Interviewer: The target is a DUF6455 domain-containing protein from Roseibium.

Target sequence: MGWIDRMNERAALMGRMLETIDAMDPEQQGHSLARGLRTASGNCMNCKNAEACARWLDEHPEGTGMAPEICLNRTLFASWKKN

Starting antibody Fv, each chain numbered sequentially: VH: EVQLQQSGAELVKPGASVKLSCTASGFTIKKDYIHWVKQRPEQGLEWIGRIYPKTGKIKYDPKFQGKATITADTSSNTAYLQLSSLTSEDTAVYYCARGYIIDYWGQGTTLTVSS VL: DIVLTQSQKFMSTSVGDRVSVTCKASQNIGDLLAWYQQKPGQSPKALIYSATNRFSGVPDRFTGSGSGTDFTLTISNVQSEDLAEYFCQQDFYPPVTFGGGTKLEIK

Predicted structure:
Amino acid sequence: MGWIDRMNERAALMGRMLETIDAMDPEQQGHSLARGLRTASGNCMNCKNAEACARWLDEHPEGTGMAPEICLNRTLFASWKKN
Amino acid sequence: EVQLQQSGAELVKPGASVKLSCTASGFTIKKDYIHWVKQRPEQGLEWIGRIYPKTGKIKYDPKFQGKATITADTSSNTAYLQLSSLTSEDTAVYYCARGYIIDYWGQGTTLTVSS
Amino acid sequence: DIVLTQSQKFMSTSVGDRVSVTCKASQNIGDLLAWYQQKPGQSPKALIYSATNRFSGVPDRFTGSGSGTDFTLTISNVQSEDLAEYFCQQDFYPPVTFGGGTKLEIK
Repeated sequence: MGWIDRMNERAALMGRMLETIDAMDPEQQGHSLARGLRTASGNCMNCKNAEACARWLDEHPEGTGMAPEICLNRTLFASWKKN
Repeated sequence: EVQLQQSGAELVKPGASVKLSCTASGFTIKKDYIHWVKQRPEQGLEWIGRIYPKTGKIKYDPKFQGKATITADTSSNTAYLQLSSLTSEDTAVYYCARGYIIDYWGQGTTLTVSS
Repeated sequence: DIVLTQSQKFMSTSVGDRVSVTCKASQNIGDLLAWYQQKPGQSPKALIYSATNRFSGVPDRFTGSGSGTDFTLTISNVQSEDLAEYFCQQDFYPPVTFGGGTKLEIK
């Protein structure tokens, strides 16, 4: 019970982050993207800054180009953006 | 303890609009995703969209843009699905569901559109 | 849109058997696939998330496997209460989509 509630909370933060920074390319496919998503999910699960992440997301409803510096996935997500 | 209580069955005429409700208990919808899903026996499950009520951000399946309007009222802990310009194709059971990873479904609301 | 194909619409089995329900995605979705059970007259119930993880309260006889494009829900030691329709679902990229369903009948 508690584990799935935490997993769902962290999946939601990750999903919100990806939408806010416009980081998913729907044409990108393959094992490297699948591995990257697994890595990103793990980083969000272990992240100690969930409250700050949620607050940052609330403050950027219109979107922005990069994840905040506190985001463990900042560099990884930047690599998924279209040039 | 988590519950999504959906509004009762509706029988409506073509061309009308209807607004279905989904009231949560045991959690607050404000910081959670609420999805709407349409089910017809031969067409299966179709995702309509989702809302994150705290920010009001909504994502629709393009097939339902113009047909469906998803809203939420955090003070009543209730999400809504409005369907416009009803036709027989809108006859279905409509579910609300919670979670980014959907982990709980409401009991469903049967909508019948009949002349 | 990501299409999920459950090639078997109906399956028939007996109590105690092992049955596998398959789901094929039209593109690589990693492990972002869930399985839901819908018993007759009921709303869907969550079984599996992230391809392989059981939701709380789901019996051990339900096992998810696969990644990428090919996914399987295996029900070991089938019980009479497993009479249901089983759907896969992806949330890799919007719109969220579901498989067409597999109805499992118990002889």

All structures and binding outcomes here are computed predictions, not assay results.

What does heavy T55I, in CDR-H2, do in the first trial?

Designer: Computed binding goes up, so this becomes the parent, the design that new substitutions build on. Heavy Thr55 only grazes target Arg16, whereas isoleucine rests against target Asp58 and Pro61. That added nonpolar contact probably helps, though the pose also shifts and rearranges hydrogen bonds.

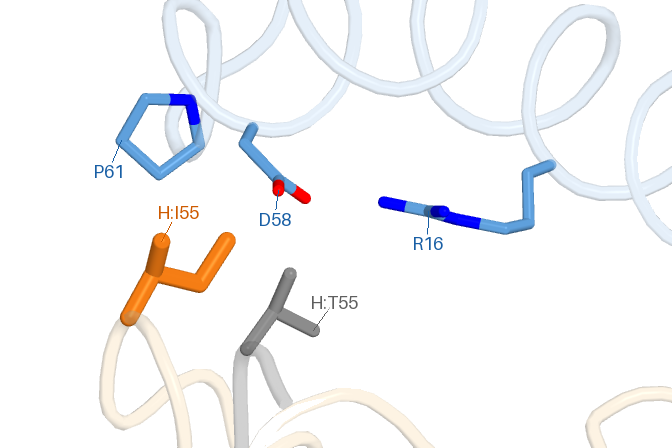
Heavy T55I near target Arg16, Asp58 and Pro61, with old side chains gray, new ones orange and target residues blue. The close-ups each come from a single predicted structure, whose polar contacts are dashed; the text counts only contacts that most of the models share.

Interviewer: And heavy D103S with light G30M?

Designer: Computed binding drops sharply, with no reliable placement on the target. Serine cannot keep the salt bridge from heavy Asp103 to target Arg6, and methionine adds bulk near target Ala34 and Leu37. Either could be responsible.

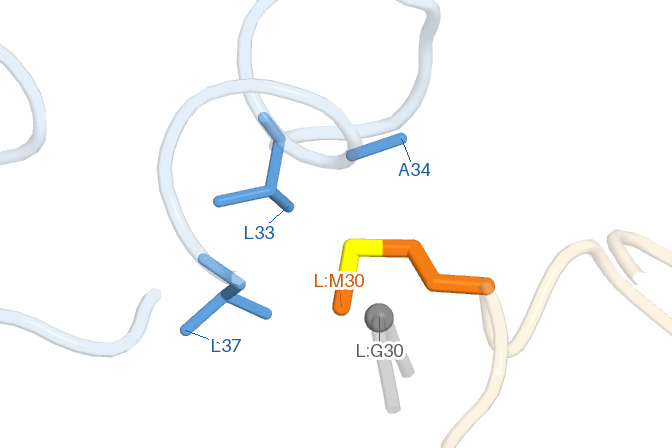
Light G30M near target Leu33, Ala34 and Leu37.

Interviewer: What about heavy K30R, Y100F and D103N with light L32D?

Designer: They send computed binding far down, leaving the pose uncertain. Heavy Tyr100, in CDR-H3, loses a hydroxyl where it hydrogen-bonds to target Glu19 and the Gly15 backbone. Heavy Asp103 loses its charge, and light Leu32 turns acidic beside nonpolar target Leu37. Heavy Lys30 has no lasting contact to lose.

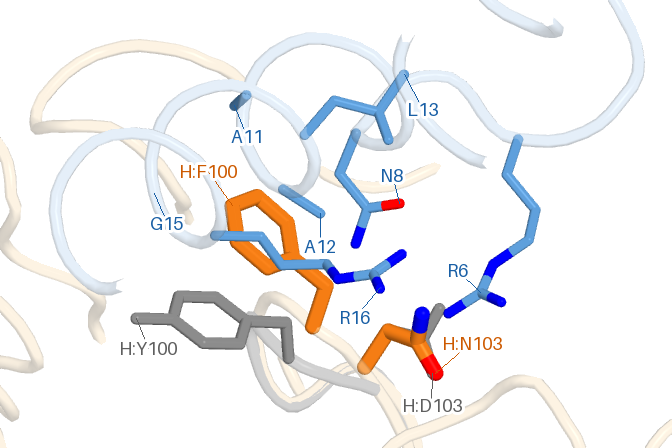
Heavy Y100F and D103N overlaid on the parent's pose, near target Arg6, Asn8, Gly15 and Arg16.

Interviewer: Heavy Y100Q with light F92W?

Designer: Computed binding falls steeply, and no dependable complex emerges. Glutamine lacks the ring that heavy Tyr100 lays across target Ala12, Gly15 and Arg16, while tryptophan enlarges the CDR-L3 residue touching target Met24 and Leu33. I can't separate their effects.

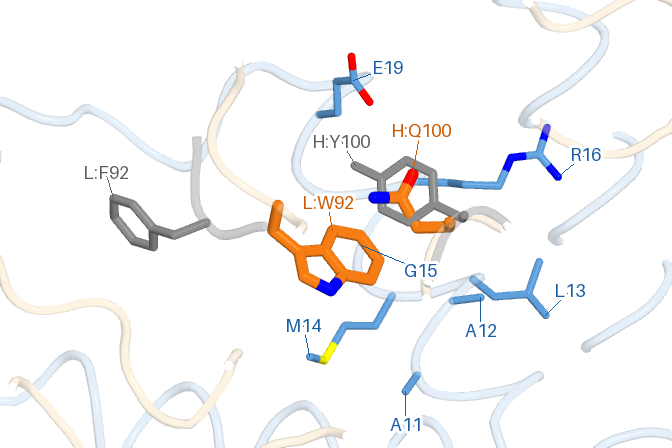
Heavy Y100Q and light F92W overlaid on the parent's pose, near target Ala12, Gly15, Arg16 and Glu19.

Interviewer: Suppose light F92W comes with light G30I.

Designer: Then computed binding goes down. Isoleucine covers target Leu33, Ala34 and Leu37, while tryptophan exchanges target Met24 for Leu37. The pose moves, and heavy Ile55 leaves target Pro61. Perhaps the two larger side chains together overfill this patch.

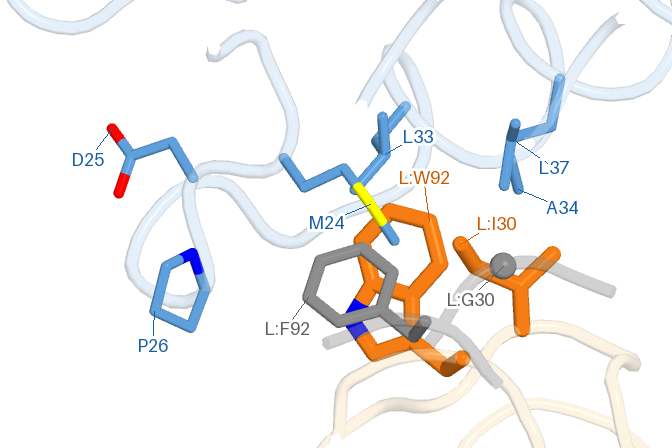
Light F92W and G30I near target Met24, Leu33, Ala34 and Leu37.

Interviewer: How do heavy R98W and light T52Y fare?

Designer: There is a large fall in computed binding, without a trustworthy pose. Heavy Arg98 lies near the like-charged target Arg6, so replacing it might seem helpful, and light Thr52 has no stable contact. The contacts don't explain this result.

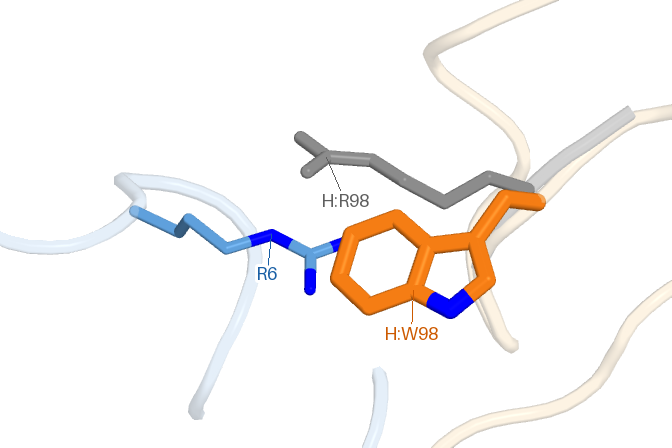
Heavy R98W overlaid on the parent's pose, near target Arg6.

Interviewer: And heavy R98G with light Y93R?

Designer: Computed binding plunges, and the placement is again unclear. Light Tyr93 gives up its ring against target Pro26. Since both trials replacing heavy Arg98 go this way, it may support CDR-H3, though neither isolates it.

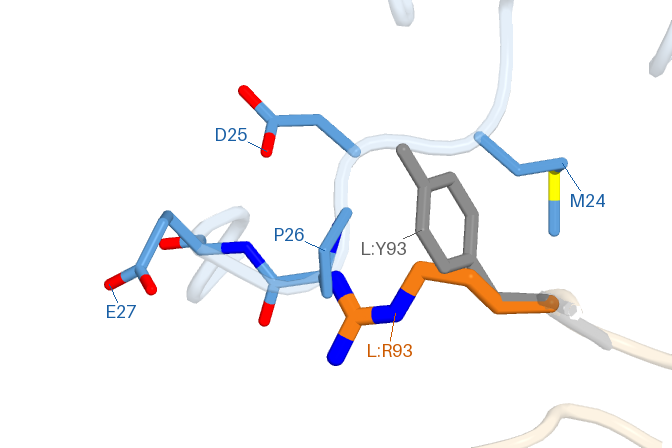
Light Y93R overlaid on the parent's pose, near target Met24, Asp25, Pro26 and Glu27.

Interviewer: Next, heavy Y52K and K54L with light D31W and Y49T?

Designer: Computed binding goes far down, with no convincing complex. Heavy Tyr52 and Lys54 can no longer offer their hydrogen bond and salt bridge to target Asp58. Light framework Tyr49 loses its ring beside target Asn8 and Ala11, and tryptophan adds bulk near target Arg38. Any of these might matter.

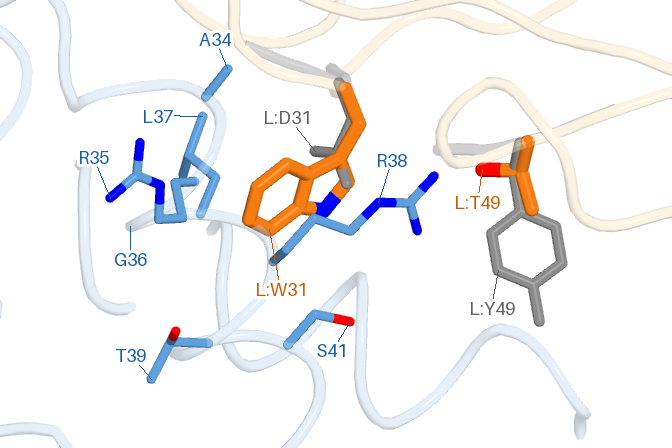
Light D31W and Y49T overlaid on the parent's pose, with target Ala34, Leu37 and Arg38.

Interviewer: What happens with heavy D103L and light G30I?

Designer: Computed binding holds about level, so the parent stays. Leucine trades the salt bridge to target Arg6 for contact with target Ile4 and Asn8, and isoleucine meets target Ala34 and Leu37 in a shifted pose. Apparently that salt bridge is dispensable.

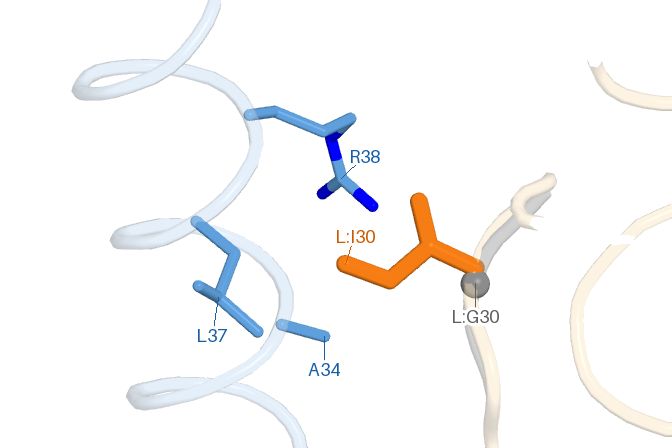
Light G30I near target Ala34, Leu37 and Arg38, with the parent overlaid on the new pose.

Interviewer: Heavy Y33H, R50Q and G99P with light G30S?

Designer: Down goes computed binding, by a lot, and the pose is unresolved. The substitutions alter heavy Tyr33, which hydrogen-bonds to target Arg16, and remove the charge pairing heavy Arg50 with target Glu19. Both glycines touch the target only lightly, but proline could distort CDR-H3.

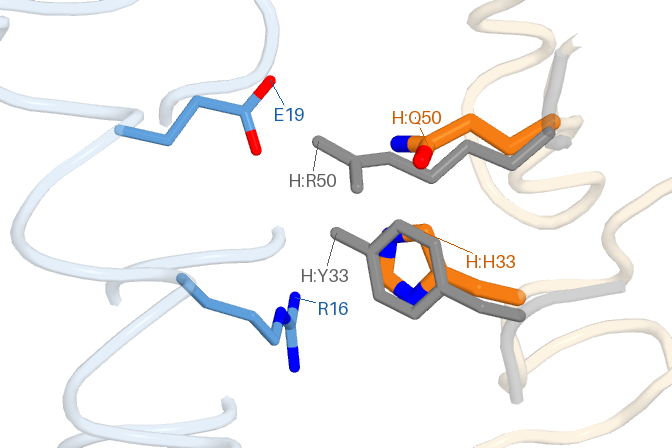
Heavy Y33H and R50Q overlaid on the parent's pose, near target Arg16 and Glu19.

Interviewer: And heavy Y33F with light D31E?

Designer: The pair raises computed binding and becomes the parent. Phenylalanine, in CDR-H1, gives up the hydrogen bond to target Arg16 but lies against both it and Ala12. Glutamate only brushes target Arg38. As the pose shifts, the heavy Tyr100 backbone hydrogen-bonds to target Asn8, and heavy Arg50 parts from target Glu19. Neither substitution can claim the gain alone.

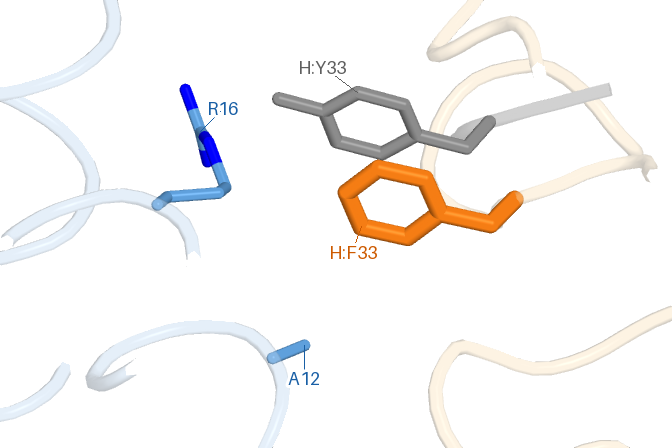
Heavy Y33F near target Ala12 and Arg16.

Interviewer: What about light N28H and Y49K?

Designer: Computed binding sinks a long way, with no credible placement. Light Asn28 has only glancing contacts, but light Tyr49 hydrogen-bonds to target Trp3 and leans on Ile4 and Met7. A charged lysine probably suits that nonpolar surface poorly.

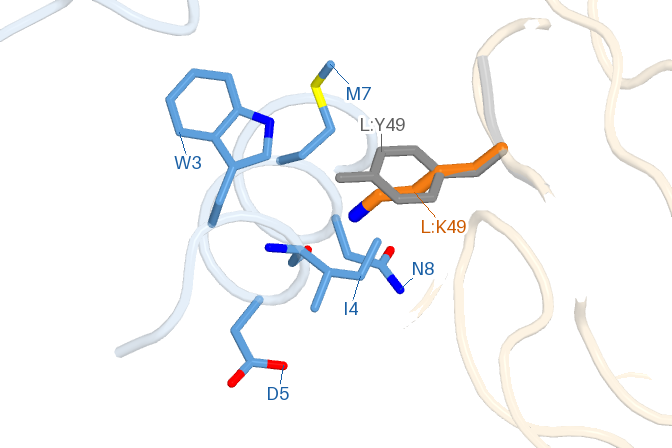
Light Y49K overlaid on the parent's pose, near target Trp3, Ile4 and Met7.

Interviewer: Heavy K54Y and K59H with light Q27Y and Y49W?

Designer: Computed binding declines sharply, in a shifted pose. The heavy substitutions swap salt bridges to target Asp58 and Glu19 for hydrogen bonds. Light Tyr27 reaches target His31, but light Trp49 keeps only target Met7, and heavy Tyr100 loses target Asn8. The new contacts seem not to repay these losses.

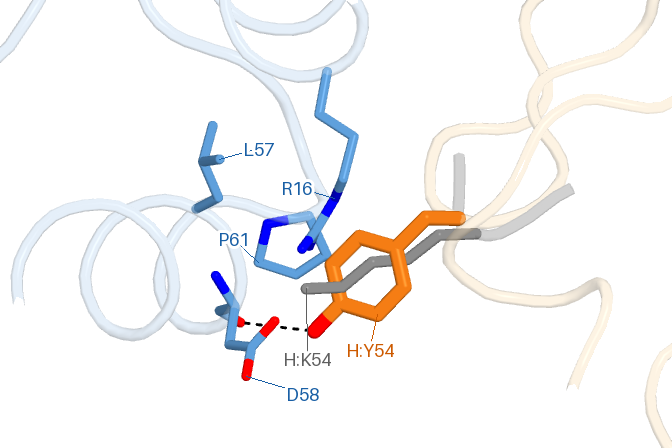
Heavy K54Y near target Arg16, Asp58 and Pro61, with the parent overlaid on the new pose.

Interviewer: And heavy Y52S alone?

Designer: That one substitution takes computed binding far down and leaves no reliable pose. Heavy Tyr52 rests against target Arg16. Serine keeps a hydroxyl but lacks the ring and reach, which are probably what count.

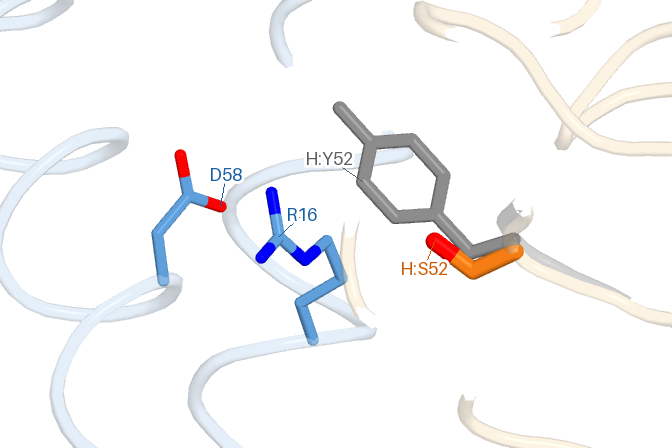
Heavy Y52S overlaid on the parent's pose, near target Arg16 and Asp58.

Interviewer: How about heavy K31T with light G30A, F92L and Y93R?

Designer: Computed binding rises, giving a new parent. Light Ala30 adds contact with target Leu33 and Ala34, Leu92 touches the target more lightly than phenylalanine, and Arg93 keeps target Pro26 but not Met24. Heavy residue 31 stays clear of the target, while heavy Arg98 gains a salt bridge to target Asp5. The credit is shared, but light Y93R is evidently tolerable here.

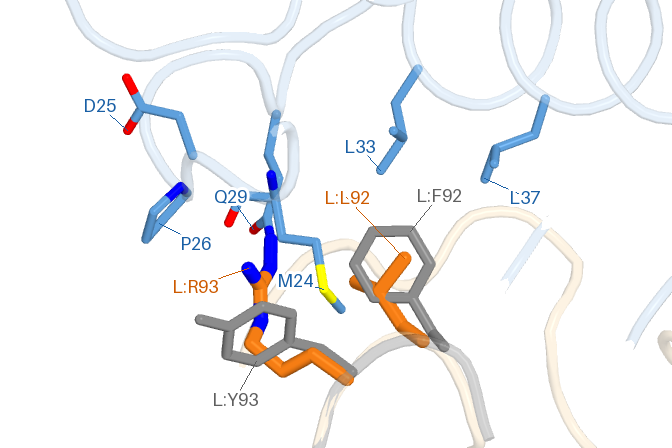
Light F92L and Y93R near target Met24, Pro26, Leu33 and Leu37.

Interviewer: Heavy D32N with heavy D103T?

Designer: Up goes computed binding, and both carry forward. In this parent, heavy Asp103 sits near the equally negative target Asp5. Threonine removes that repulsion and keeps the hydrogen bond to target Asn8. This may explain the gain, although heavy D32N, without steady contact before or after, could contribute.

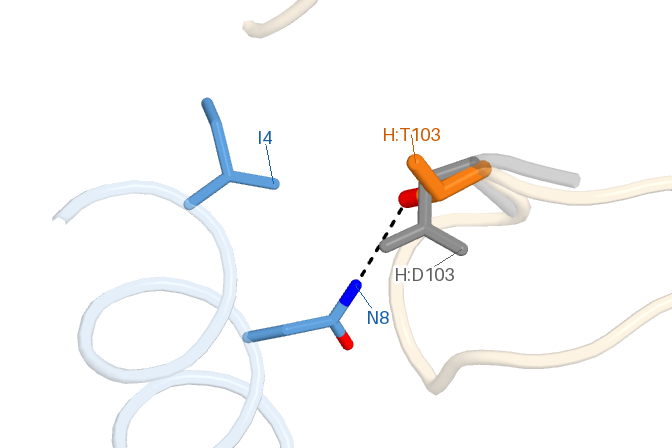
Heavy D103T near target Ile4 and Asn8.

Interviewer: And light D91Y, in CDR-L3?

Designer: Computed binding is essentially unchanged, so the parent stays. Neither side chain makes lasting contact with the target.

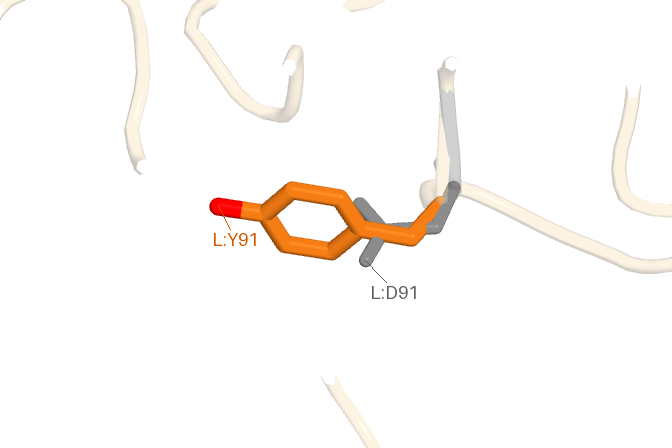
Light D91Y, with no target residue close enough to draw.

Interviewer: Which design is best overall?

Designer: The one carrying heavy K31T, D32N, Y33F, T55I and D103T with light G30A, D31E, F92L and Y93R. Its computed binding is far above the start's, with a confidently predicted interface.

Final sequences: VH: EVQLQQSGAELVKPGASVKLSCTASGFTIKTNFIHWVKQRPEQGLEWIGRIYPKIGKIKYDPKFQGKATITADTSSNTAYLQLSSLTSEDTAVYYCARGYIITYWGQGTTLTVSS VL: DIVLTQSQKFMSTSVGDRVSVTCKASQNIAELLAWYQQKPGQSPKALIYSATNRFSGVPDRFTGSGSGTDFTLTISNVQSEDLAEYFCQQDLRPPVTFGGGTKLEIK

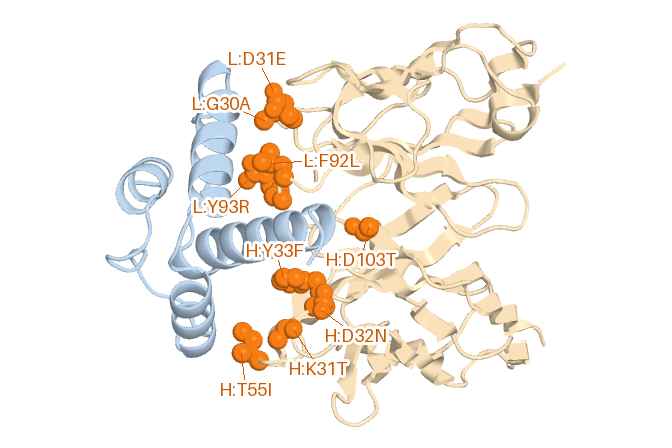
The final complex, target pale blue and binder pale orange, with side chains that differ from the start as orange spheres.

Interviewer: What does this target want from a binder?

Designer: The predictions favor aromatic rings at heavy 33, 52 and 100, covering the target helix from Ala11 to Arg16. Target Asn8 takes hydrogen bonds from the CDR-H3 backbone and neutral heavy Thr103. Nonpolar side chains suit heavy 55, beside target Asp58, and light 32, against target Leu37. Light Tyr49 and Phe55 cover target Ile4. Opposite charges pair heavy Lys54 with target Asp58, heavy Arg98 with target Asp5, and light Glu31 with target Arg38.

The clearest thing to avoid is shrinking heavy Tyr52 to serine. The predictions also lean against replacing heavy Lys54, Arg98 or Tyr100 or light Tyr49, and against enlarging light 30 and 92 together, though those lessons come from combined substitutions.